Designing a minibinder against a lipocalin-like domain-containing protein

Target sequence: MKRNKFLIVLLILATILAGCSKDDNPTSSSGDELVGTWVLTKIILISLGNTELNPAQVGFSGTIIMKSDRTFSATFTDADGPSTDSGTWSAANGKLTLKSSSGDTQVWPYGLSGNKLTIETNLEIPNLGNIPVRLEFTKQ

Starting binder sequence, 94 residues: SIEELERELDRAIRQFREYFEEGIRQGDFDGLPGADDFDFDNLTEEDFDELERIIEEAYERSDNKRYISKMRGLFLYLRAVYKYVERLREEERQ

The two are predicted to dock like this:
């Protein structure tokens, strides 16, 4: 049932995002620039004037490996411990789709600029509820 | 609005305080002087600096690191709200 905490944690937050698209978001027809190893390096608190948090200071870490064969593997750690996930990915129309091998699918608006990948979502924090965030990953 | 953010500050204080005081009761700050010396109705910038120090020392010493890590998250959120509210208050005075 809840075998992949990574998708479950982000799933609740992703369902709140209405489809907002901006013309200045890069759109790649192939998605090749998403290929690589992406490490979570910044959490941005959108509702607090884009205040930046270091993920390690709040007990979060994450790595997503996006392969050219359109598979992914991911490891995230939160206060409850590490979780892993794997599956397939695709990118179209400014949205990143991850389909877990467990059958769960997530679609996130994303931004890509240089070696930075951003995903806008809500992070559910115990006792604080849903907090709007922009997660920033840096390509390794 | 600043009124909404001031209510969020009050909520963030209550949520952090609850976690922090339970940490005291369960012994997470044993041997760390000053952990029970905070007035959460009148937090100052110096209080946030001292809370940060105490929480980090508790983390390094604790067998309850998962709990302290969640407390650290609540603390950093509270500090972010406090700083943002203070900045908006200063901007309104100008």
């Amino acid at each position: 049932m809840k075998r992949n905490k990574f998708l479950i944690v982000l799933l609740i937050l992703a369902t709140i995002l209405a489809g907002c698209s901006k013309d200045d978001n890069p759109t790649s027809s192939s998605g090749d620039e998403l290929v690589g190893t992406w490490v979570l390096t910044k959490i941005i608190l959108i509702s607090l004037g884009n205040t930046e948090l270091n993920p390690a200071q709040v007990g979060f870490s994450g790595t997503i490996i996006m392969k050219s064969d359109r598979t992914f593997s991911a490891t995230f750690t939160d206060a409850d411990g590490p979780s892993t996930d794997s599956g397939t990915w695709s990118a179209a129309n400014g949205k990143l789709t991850l389909k877990s091998s467990s059958g769960d699918t997530q679609v996130w608006p994303y931004g890509l600029s240089g070696n930075k990948l951003t995903i806008e979502t809500n992070l559910e924090i115990p006792n604080l509820g849903n907090i709007p965030v922009r997660l920033e990953f840096t390509k390794q | 609005s600043i009124e909404e953010l001031e209510r969020e500050l009050d909520r963030a204080i209550r949520q952090f305080r609850e976690y922090f005081e339970e940490g005291i009761r369960q012994g997470d700050f044993d041997g760390l002087p000053g952990a029970d010396d905070f007035d959460f109705d009148n937090l100052t910038e110096e209080d946030f600096d001292e809370l940060e120090r105490i929480i980090e020392e508790a983390y390094e010493r604790s067998d309850n690191k998962r709990y302290i890590s969640k407390m650290r998250g609540l603390f950093l959120y509270l500090r972010a709200v406090y700083k943002y509210v203070e900045r908006l208050r200063e901007e309104e005075r100008q």

The site on the target combines hydrophobic strand residues (L45, L53, I125, L128, I131), nearby T51, helical Q57 and V58, and loops that include S47 to G49, A79, D80, P126 and N127. Helix 1 of the binder meets target N127 and L128, while helix 3 runs from target D80 toward L48.

All the structures and binding effects described here are computed predictions, and none was measured in a laboratory. Each step makes one or more replacements in the working design, the best so far, and is compared with it. Replacements carry forward only where stated. Residues belong to the binder unless marked as the target's.

1. What do R11F in helix 1 and S69N in helix 3 do together? Prediction: binding is essentially unchanged. F11 still lies against target L128 but cannot make arginine's hydrogen bond to its backbone. Meanwhile N69 gains contact with target A79, and K70 with target P126. Losses and gains may cancel.

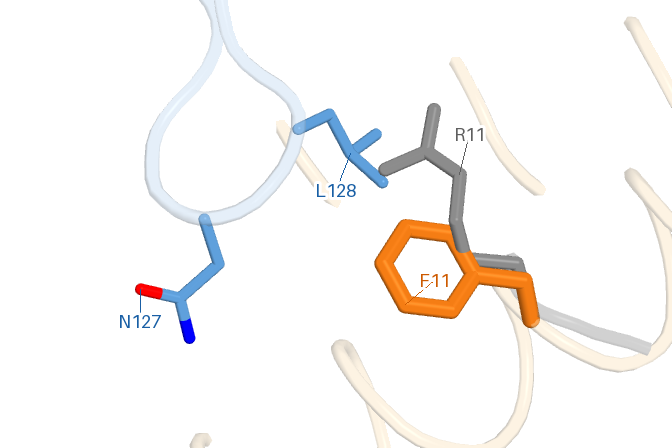
R11F beside target N127 and L128, with the old side chain gray, the new one orange and target residues blue. Throughout, dashed lines are the polar contacts of just the one model drawn; only those that persist from model to model count as bonds in the text.

2. What follows from R11T in helix 1 with Y84F in helix 3? Prediction: the pair is expected to hurt. The binder can no longer be placed reliably on the target. Threonine may be too short to reach the backbone of target L128, and phenylalanine removes a hydroxyl from the ring beside target L48 and G49. Either replacement could be responsible.

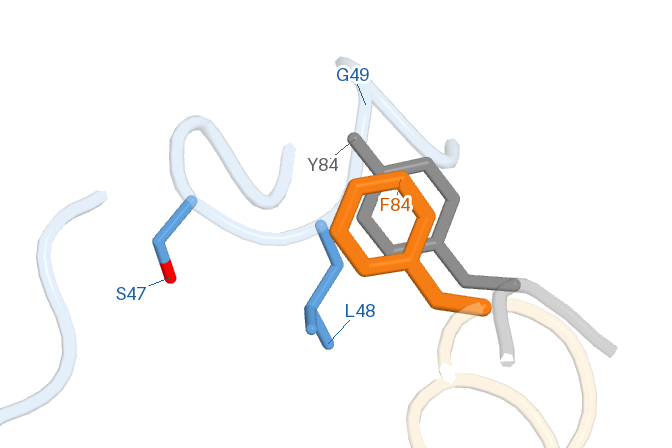
Y84F with target S47, L48 and G49.

3. How does A80Y in helix 3 fare? Prediction: affinity falls sharply. A80 only grazes target L45, L48 and T51, and with tyrosine there is no dependable model of the complex. A bulky, rigid ring probably does not fit this space.

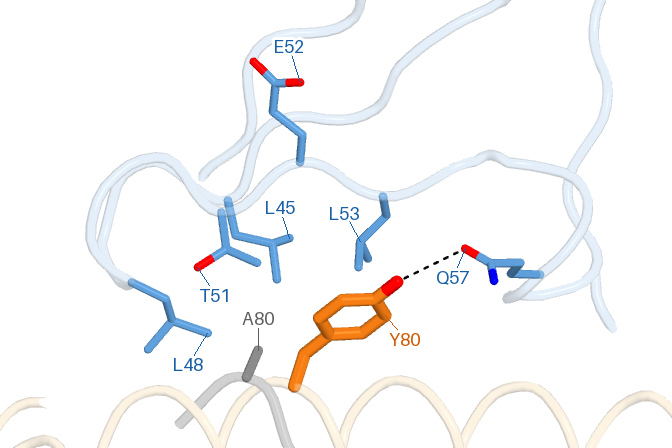
A80Y among target L45, L48, T51 and L53.

4. What is the effect of Y84E in helix 3? Prediction: affinity stays about level. Glutamate keeps tyrosine's contact with target L48 but not with G49. Elsewhere, R11 lets go of target L128, and R66 no longer rests against target D80. In this design the ring at 84 appears dispensable.

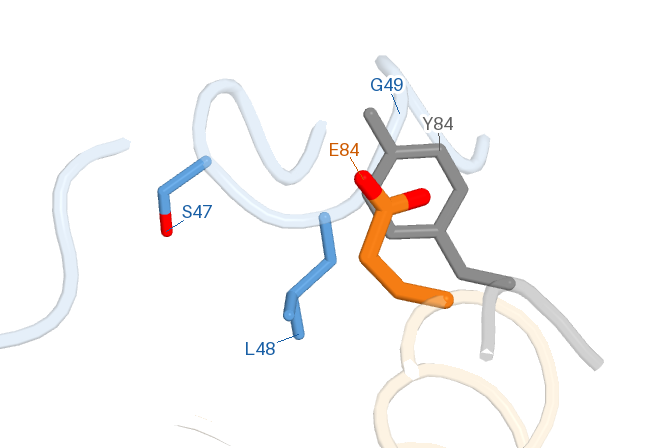
Y84E next to target S47, L48 and G49.

5. What happens with L74E in helix 3? Prediction: the design is expected to bind far more weakly. L74 lies against target L128, whereas the glutamate variant finds no trustworthy placement. The likely cost is putting a charge, which prefers water, against a hydrophobic surface.

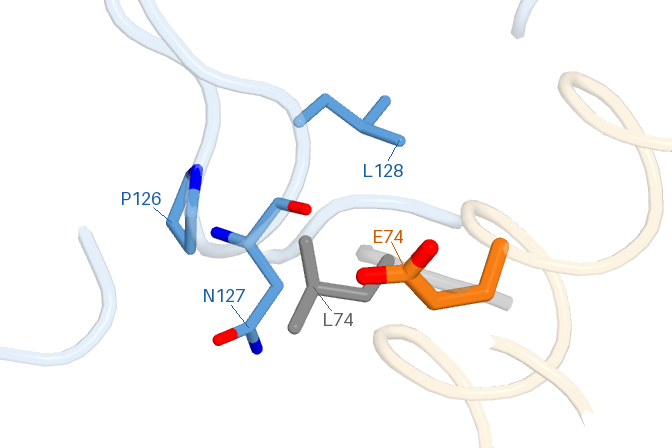
L74E with target P126, N127 and L128.

6. What happens with L74I at the same position? Prediction: affinity rises greatly. Isoleucine keeps the contact with target L128 and adds target P126. In helix 1, Q15 gains hydrogen bonds to target N127, including a backbone bond, and Y19 settles against that residue, although R11 loses its packing with target L128. Isoleucine is hydrophobic like leucine but branches closer to the backbone, which may seat both helices better. L74I enters the working design.

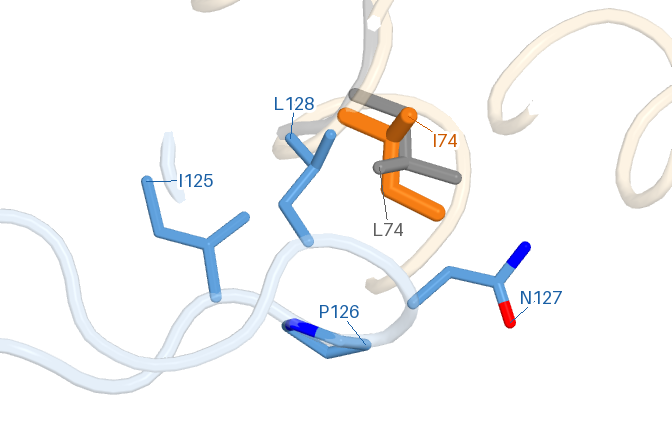
L74I with target I125, P126, N127 and L128.

7. What does L5H in helix 1 do? Prediction: binding is reduced. L5 only brushes target S47 and L48, and histidine forms a hydrogen bond to the backbone of target S47. However, Q15 loses its backbone bond to target N127, Y19 leaves that residue, and K70 leaves target P126. A new bond at the edge may pull the binder away from more useful contacts.

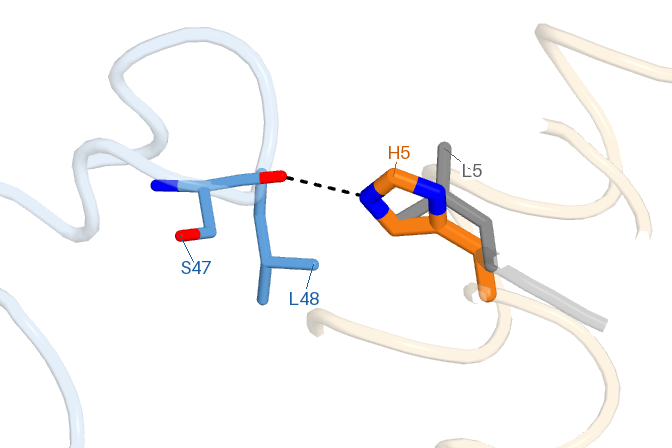
L5H near target S47 and L48.

8. And what does L5R do there? Prediction: it is expected to hurt badly. Like leucine, arginine hardly reaches target S47 and L48. Q15 gains a hydrogen bond to the backbone of target P126 but loses its packing and backbone bond with target N127, and R11 loses its bond to target L128. As with histidine, the harm seems to be indirect.

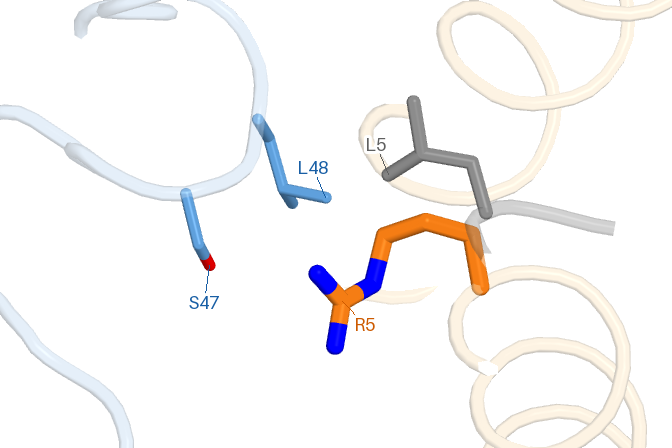
L5R near target S47 and L48.

9. How do E18A in helix 1 and R66N in helix 3 fare together? Prediction: the design is expected to bind worse. R66 lies against target A79 and D80 and bonds to the A79 backbone, while the shorter, neutral asparagine scarcely reaches either. A18 gives up a marginal contact with target N127, and Q15 loses its backbone bond there. Lost reach and charge at 66 are plausible causes, but the replacements are not tested separately.

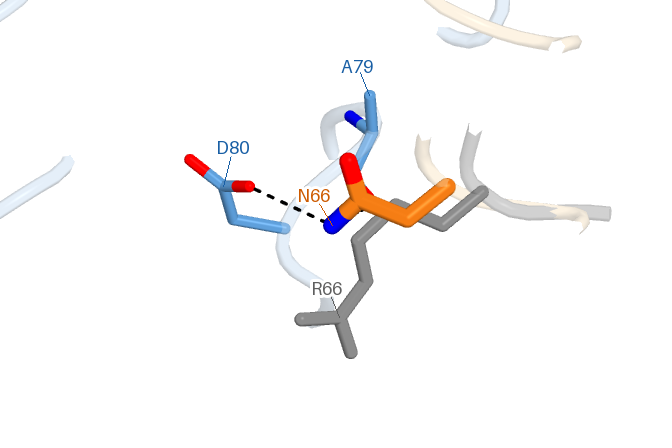
R66N beside target A79 and D80.

10. What comes of Y19F in helix 1? Prediction: there is no appreciable change in binding. Either ring rests against target N127, which suggests that the tyrosine hydroxyl contributes little.

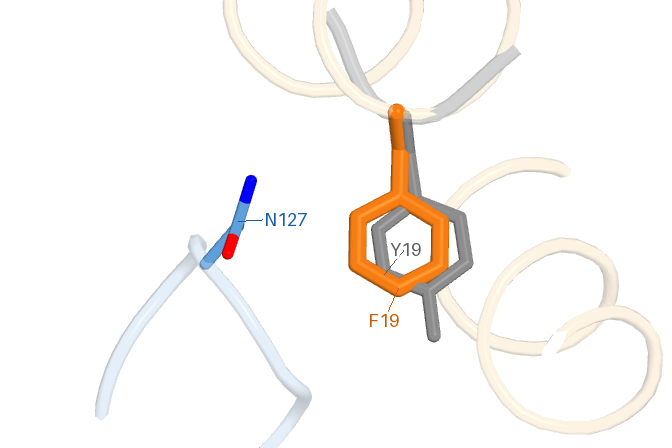
Y19F beside target N127.

11. What follows from the helix 1 charge reversals R11E and E18R? Prediction: affinity falls steeply. E11 loses arginine's hydrogen bond to the backbone of target L128, as expected of a carboxylate, which cannot donate one. R18, like E18, only skims target N127. The Q15 backbone bond and Y19 contact with target N127 disappear, as does the I74 contact with target L128. Position 11 is a likely contributor, though E18R may share the cost.

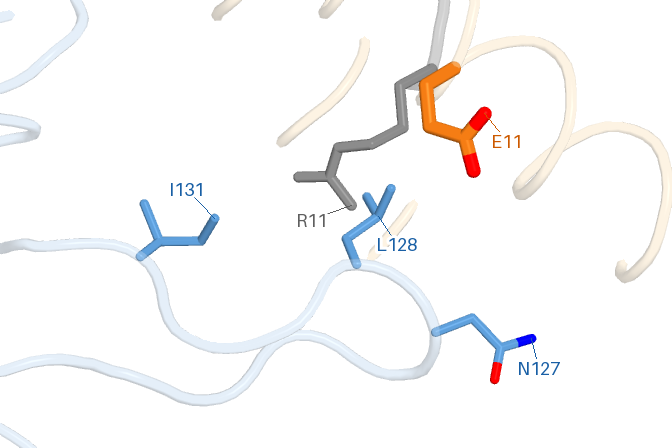
R11E with target N127, L128 and I131.

12. What is the effect of Q15A in helix 1? Prediction: the design is expected to bind more tightly. Alanine gives up glutamine's side-chain hydrogen bond to target N127 but retains the backbone bond and the packing with target N127 and L128. I74 shifts from target L128 to I125, and Y19 leaves target N127. A small side chain may let the helix sit more comfortably against this loop, and a polar contact does not always repay the cost of shedding water. Q15A joins the working design.

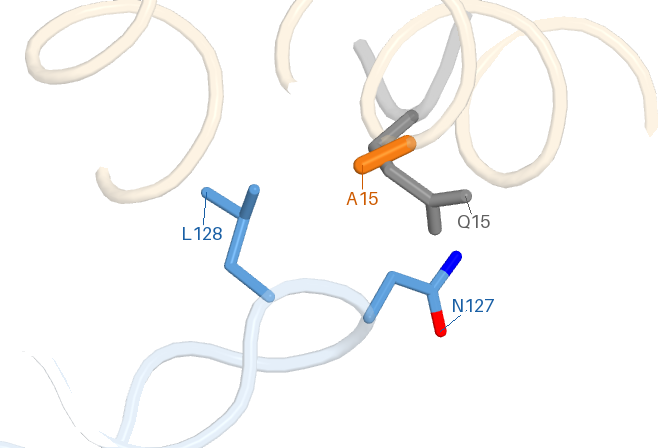
Q15A beside target N127 and L128.

13. How does V81Y in helix 3 fare? Prediction: binding is greatly reduced. Tyrosine contacts target L48, as valine does, but distant R11 loses its hydrogen bond to target L128. The larger side chain finds no new partner and may lever the binder out of position.

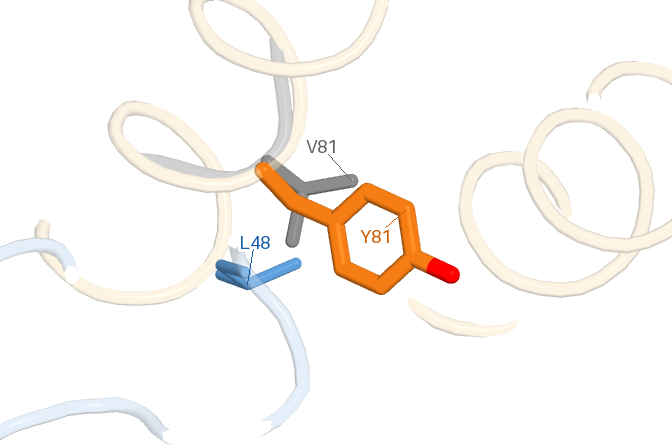
V81Y beside target L48.

14. What does A80K in helix 3 do? Prediction: affinity is about the same. Lysine lies along target L45, T51 and L53, where alanine makes at most glancing contact. Its flexibility may explain why it is tolerated when the tyrosine of step 3 is not, but the added contacts bring no predicted benefit.

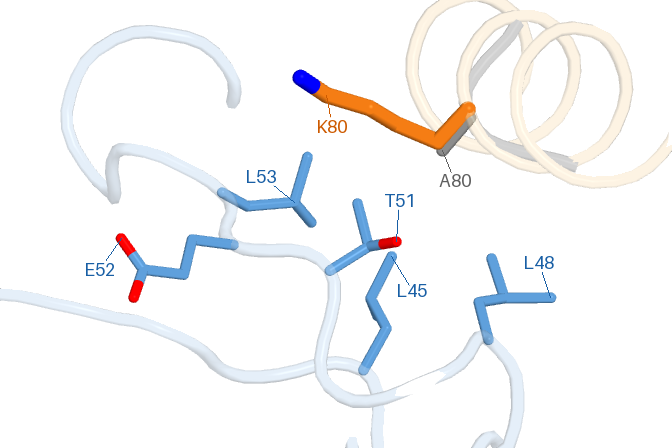
A80K among target L45, L48, T51 and L53.

15. What comes of R66K in helix 3? Prediction: binding is effectively unchanged. Lysine preserves arginine's packing and salt bridge with target D80, and S69 gains contact with target A79. Either long, positively charged side chain seems to serve here.

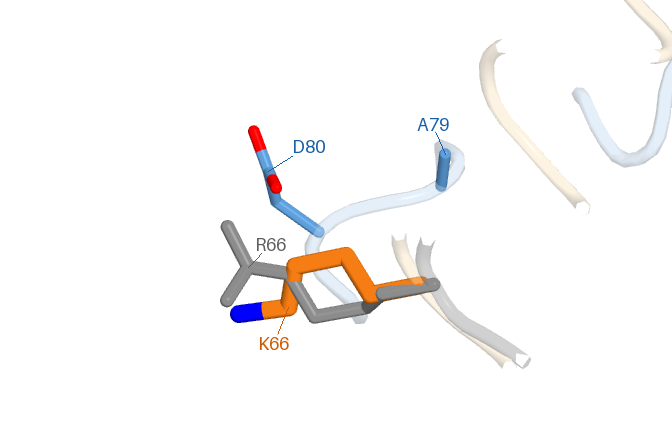
R66K beside target A79 and D80.

16. What do I74L and L76F, both in helix 3, do together? Prediction: they neither help nor hurt noticeably. L74 keeps target I125 and trades target P126 for L128, while F76 meets target Q57 and V58 just as leucine does. Y19 picks up target P126, and S69 target A79. Undoing step 6 might have been costly, so F76 or the now present A15 may compensate, but the contacts do not settle this.

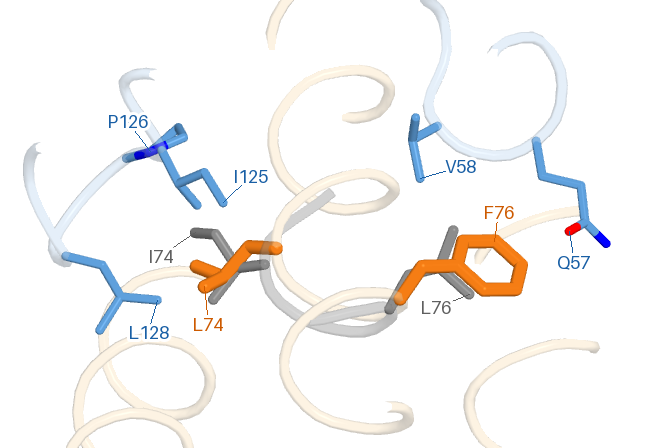
I74L and L76F with target Q57, V58, I125, P126 and L128.

17. What happens with K70F in helix 3? Prediction: the design is expected to bind much worse. K70 contacts target A79 and P126 and forms a salt bridge with target D80, whereas phenylalanine only grazes target F6, I125 and P126. The R66 salt bridge, the A15 backbone bond and the I74 contact with target P126 also go. New hydrogen bonds from E18 to target N127 and from R72 to target Q57 do not make up the difference. Lysine probably suits this spot because it spans two target loops and complements the charge of one.

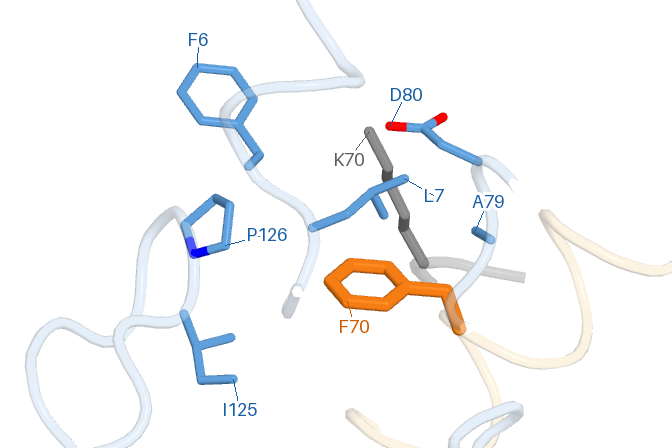
K70F with target F6, A79, D80, I125 and P126.

18. What follows from A15Q in helix 1 with Y84E in helix 3? Prediction: affinity falls a long way. Q15 regains its side-chain hydrogen bond to target N127, E84 keeps target L48 but loses G49, and I74 moves from target I125 to L128. Reversing step 12 probably explains part of the fall. Y84E is neutral in step 4, but that tolerance may not transfer to this design.

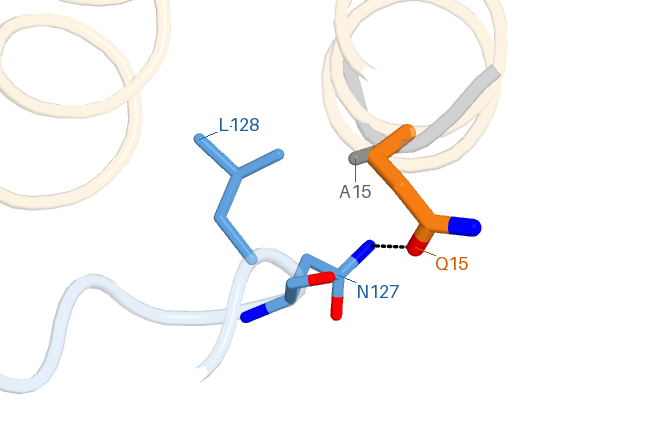
A15Q beside target N127 and L128.

19. How do S69M and V81A, both in helix 3, fare together? Prediction: binding is improved. Where serine hardly reaches target A79, methionine lies across target V58, G59 and A79, and A81 keeps valine's contact with target L48. Y19 gains target P126, A80 gains target T51, and R72 bonds to the backbone of target Q57. In exchange, I74 and Y77 leave target I125, and L76 leaves target V58. A longer nonpolar side chain at 69 and less bulk at 81 may let the helix lie more snugly, though neither can be credited alone. Both enter the working design.

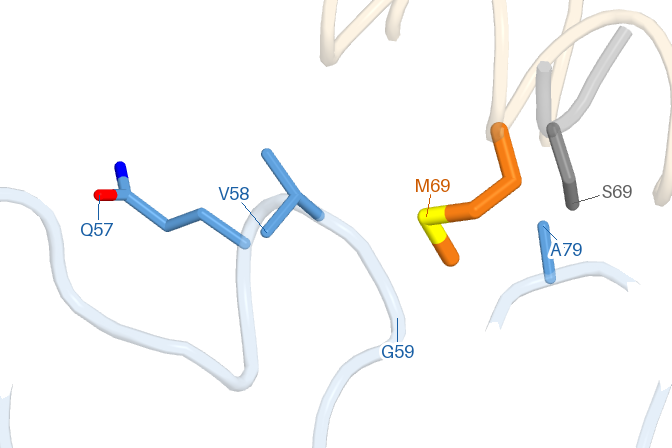
S69M with target Q57, V58, G59 and A79.

The best design overall carries Q15A, S69M, L74I and V81A. It is predicted to bind far better than the starting design, and its interface is modelled with confidence.

Final binder sequence: SIEELERELDRAIRAFREYFEEGIRQGDFDGLPGADDFDFDNLTEEDFDELERIIEEAYERSDNKRYIMKMRGIFLYLRAAYKYVERLREEERQ

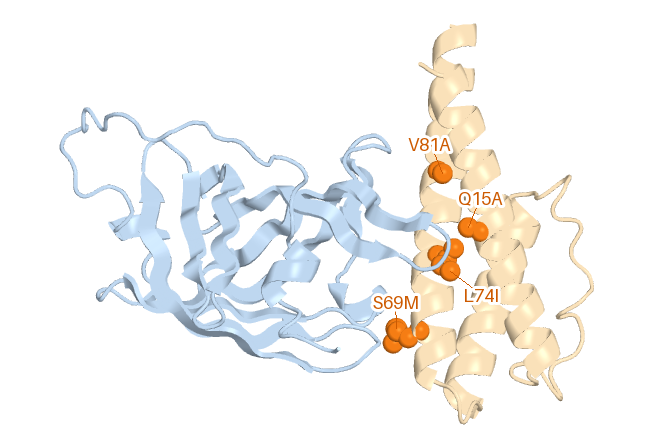
The whole final complex, with the target pale blue, the binder pale orange and side chains that differ from the start as orange spheres.

The predictions favor a binder that holds the target's P126 to L128 segment with both helices. That means a long hydrogen-bond donor such as arginine at 11, a small residue at 15 that keeps the backbone bond to target N127, and a hydrophobic residue at 74, where isoleucine gives the clearest single gain. Either tyrosine or phenylalanine serves at 19.

Along helix 3, they favor positive side chains facing target D80: lysine at 70, and arginine or lysine at 66. Methionine at 69 and alanine at 81 are favored as a pair. Y77 covers target L45, L48, L128 and I131, and R72 bonds to target Q57, though neither is tested by replacement. L76 beside target Q57 and Y84 over target L48 and G49 add further packing.

The predictions argue against glutamate at 74, phenylalanine at 70, tyrosine at 80 or 81, and histidine or arginine in place of L5. They also caution against valuing a new contact in isolation, since several variants gain a hydrogen bond and still lose predicted affinity.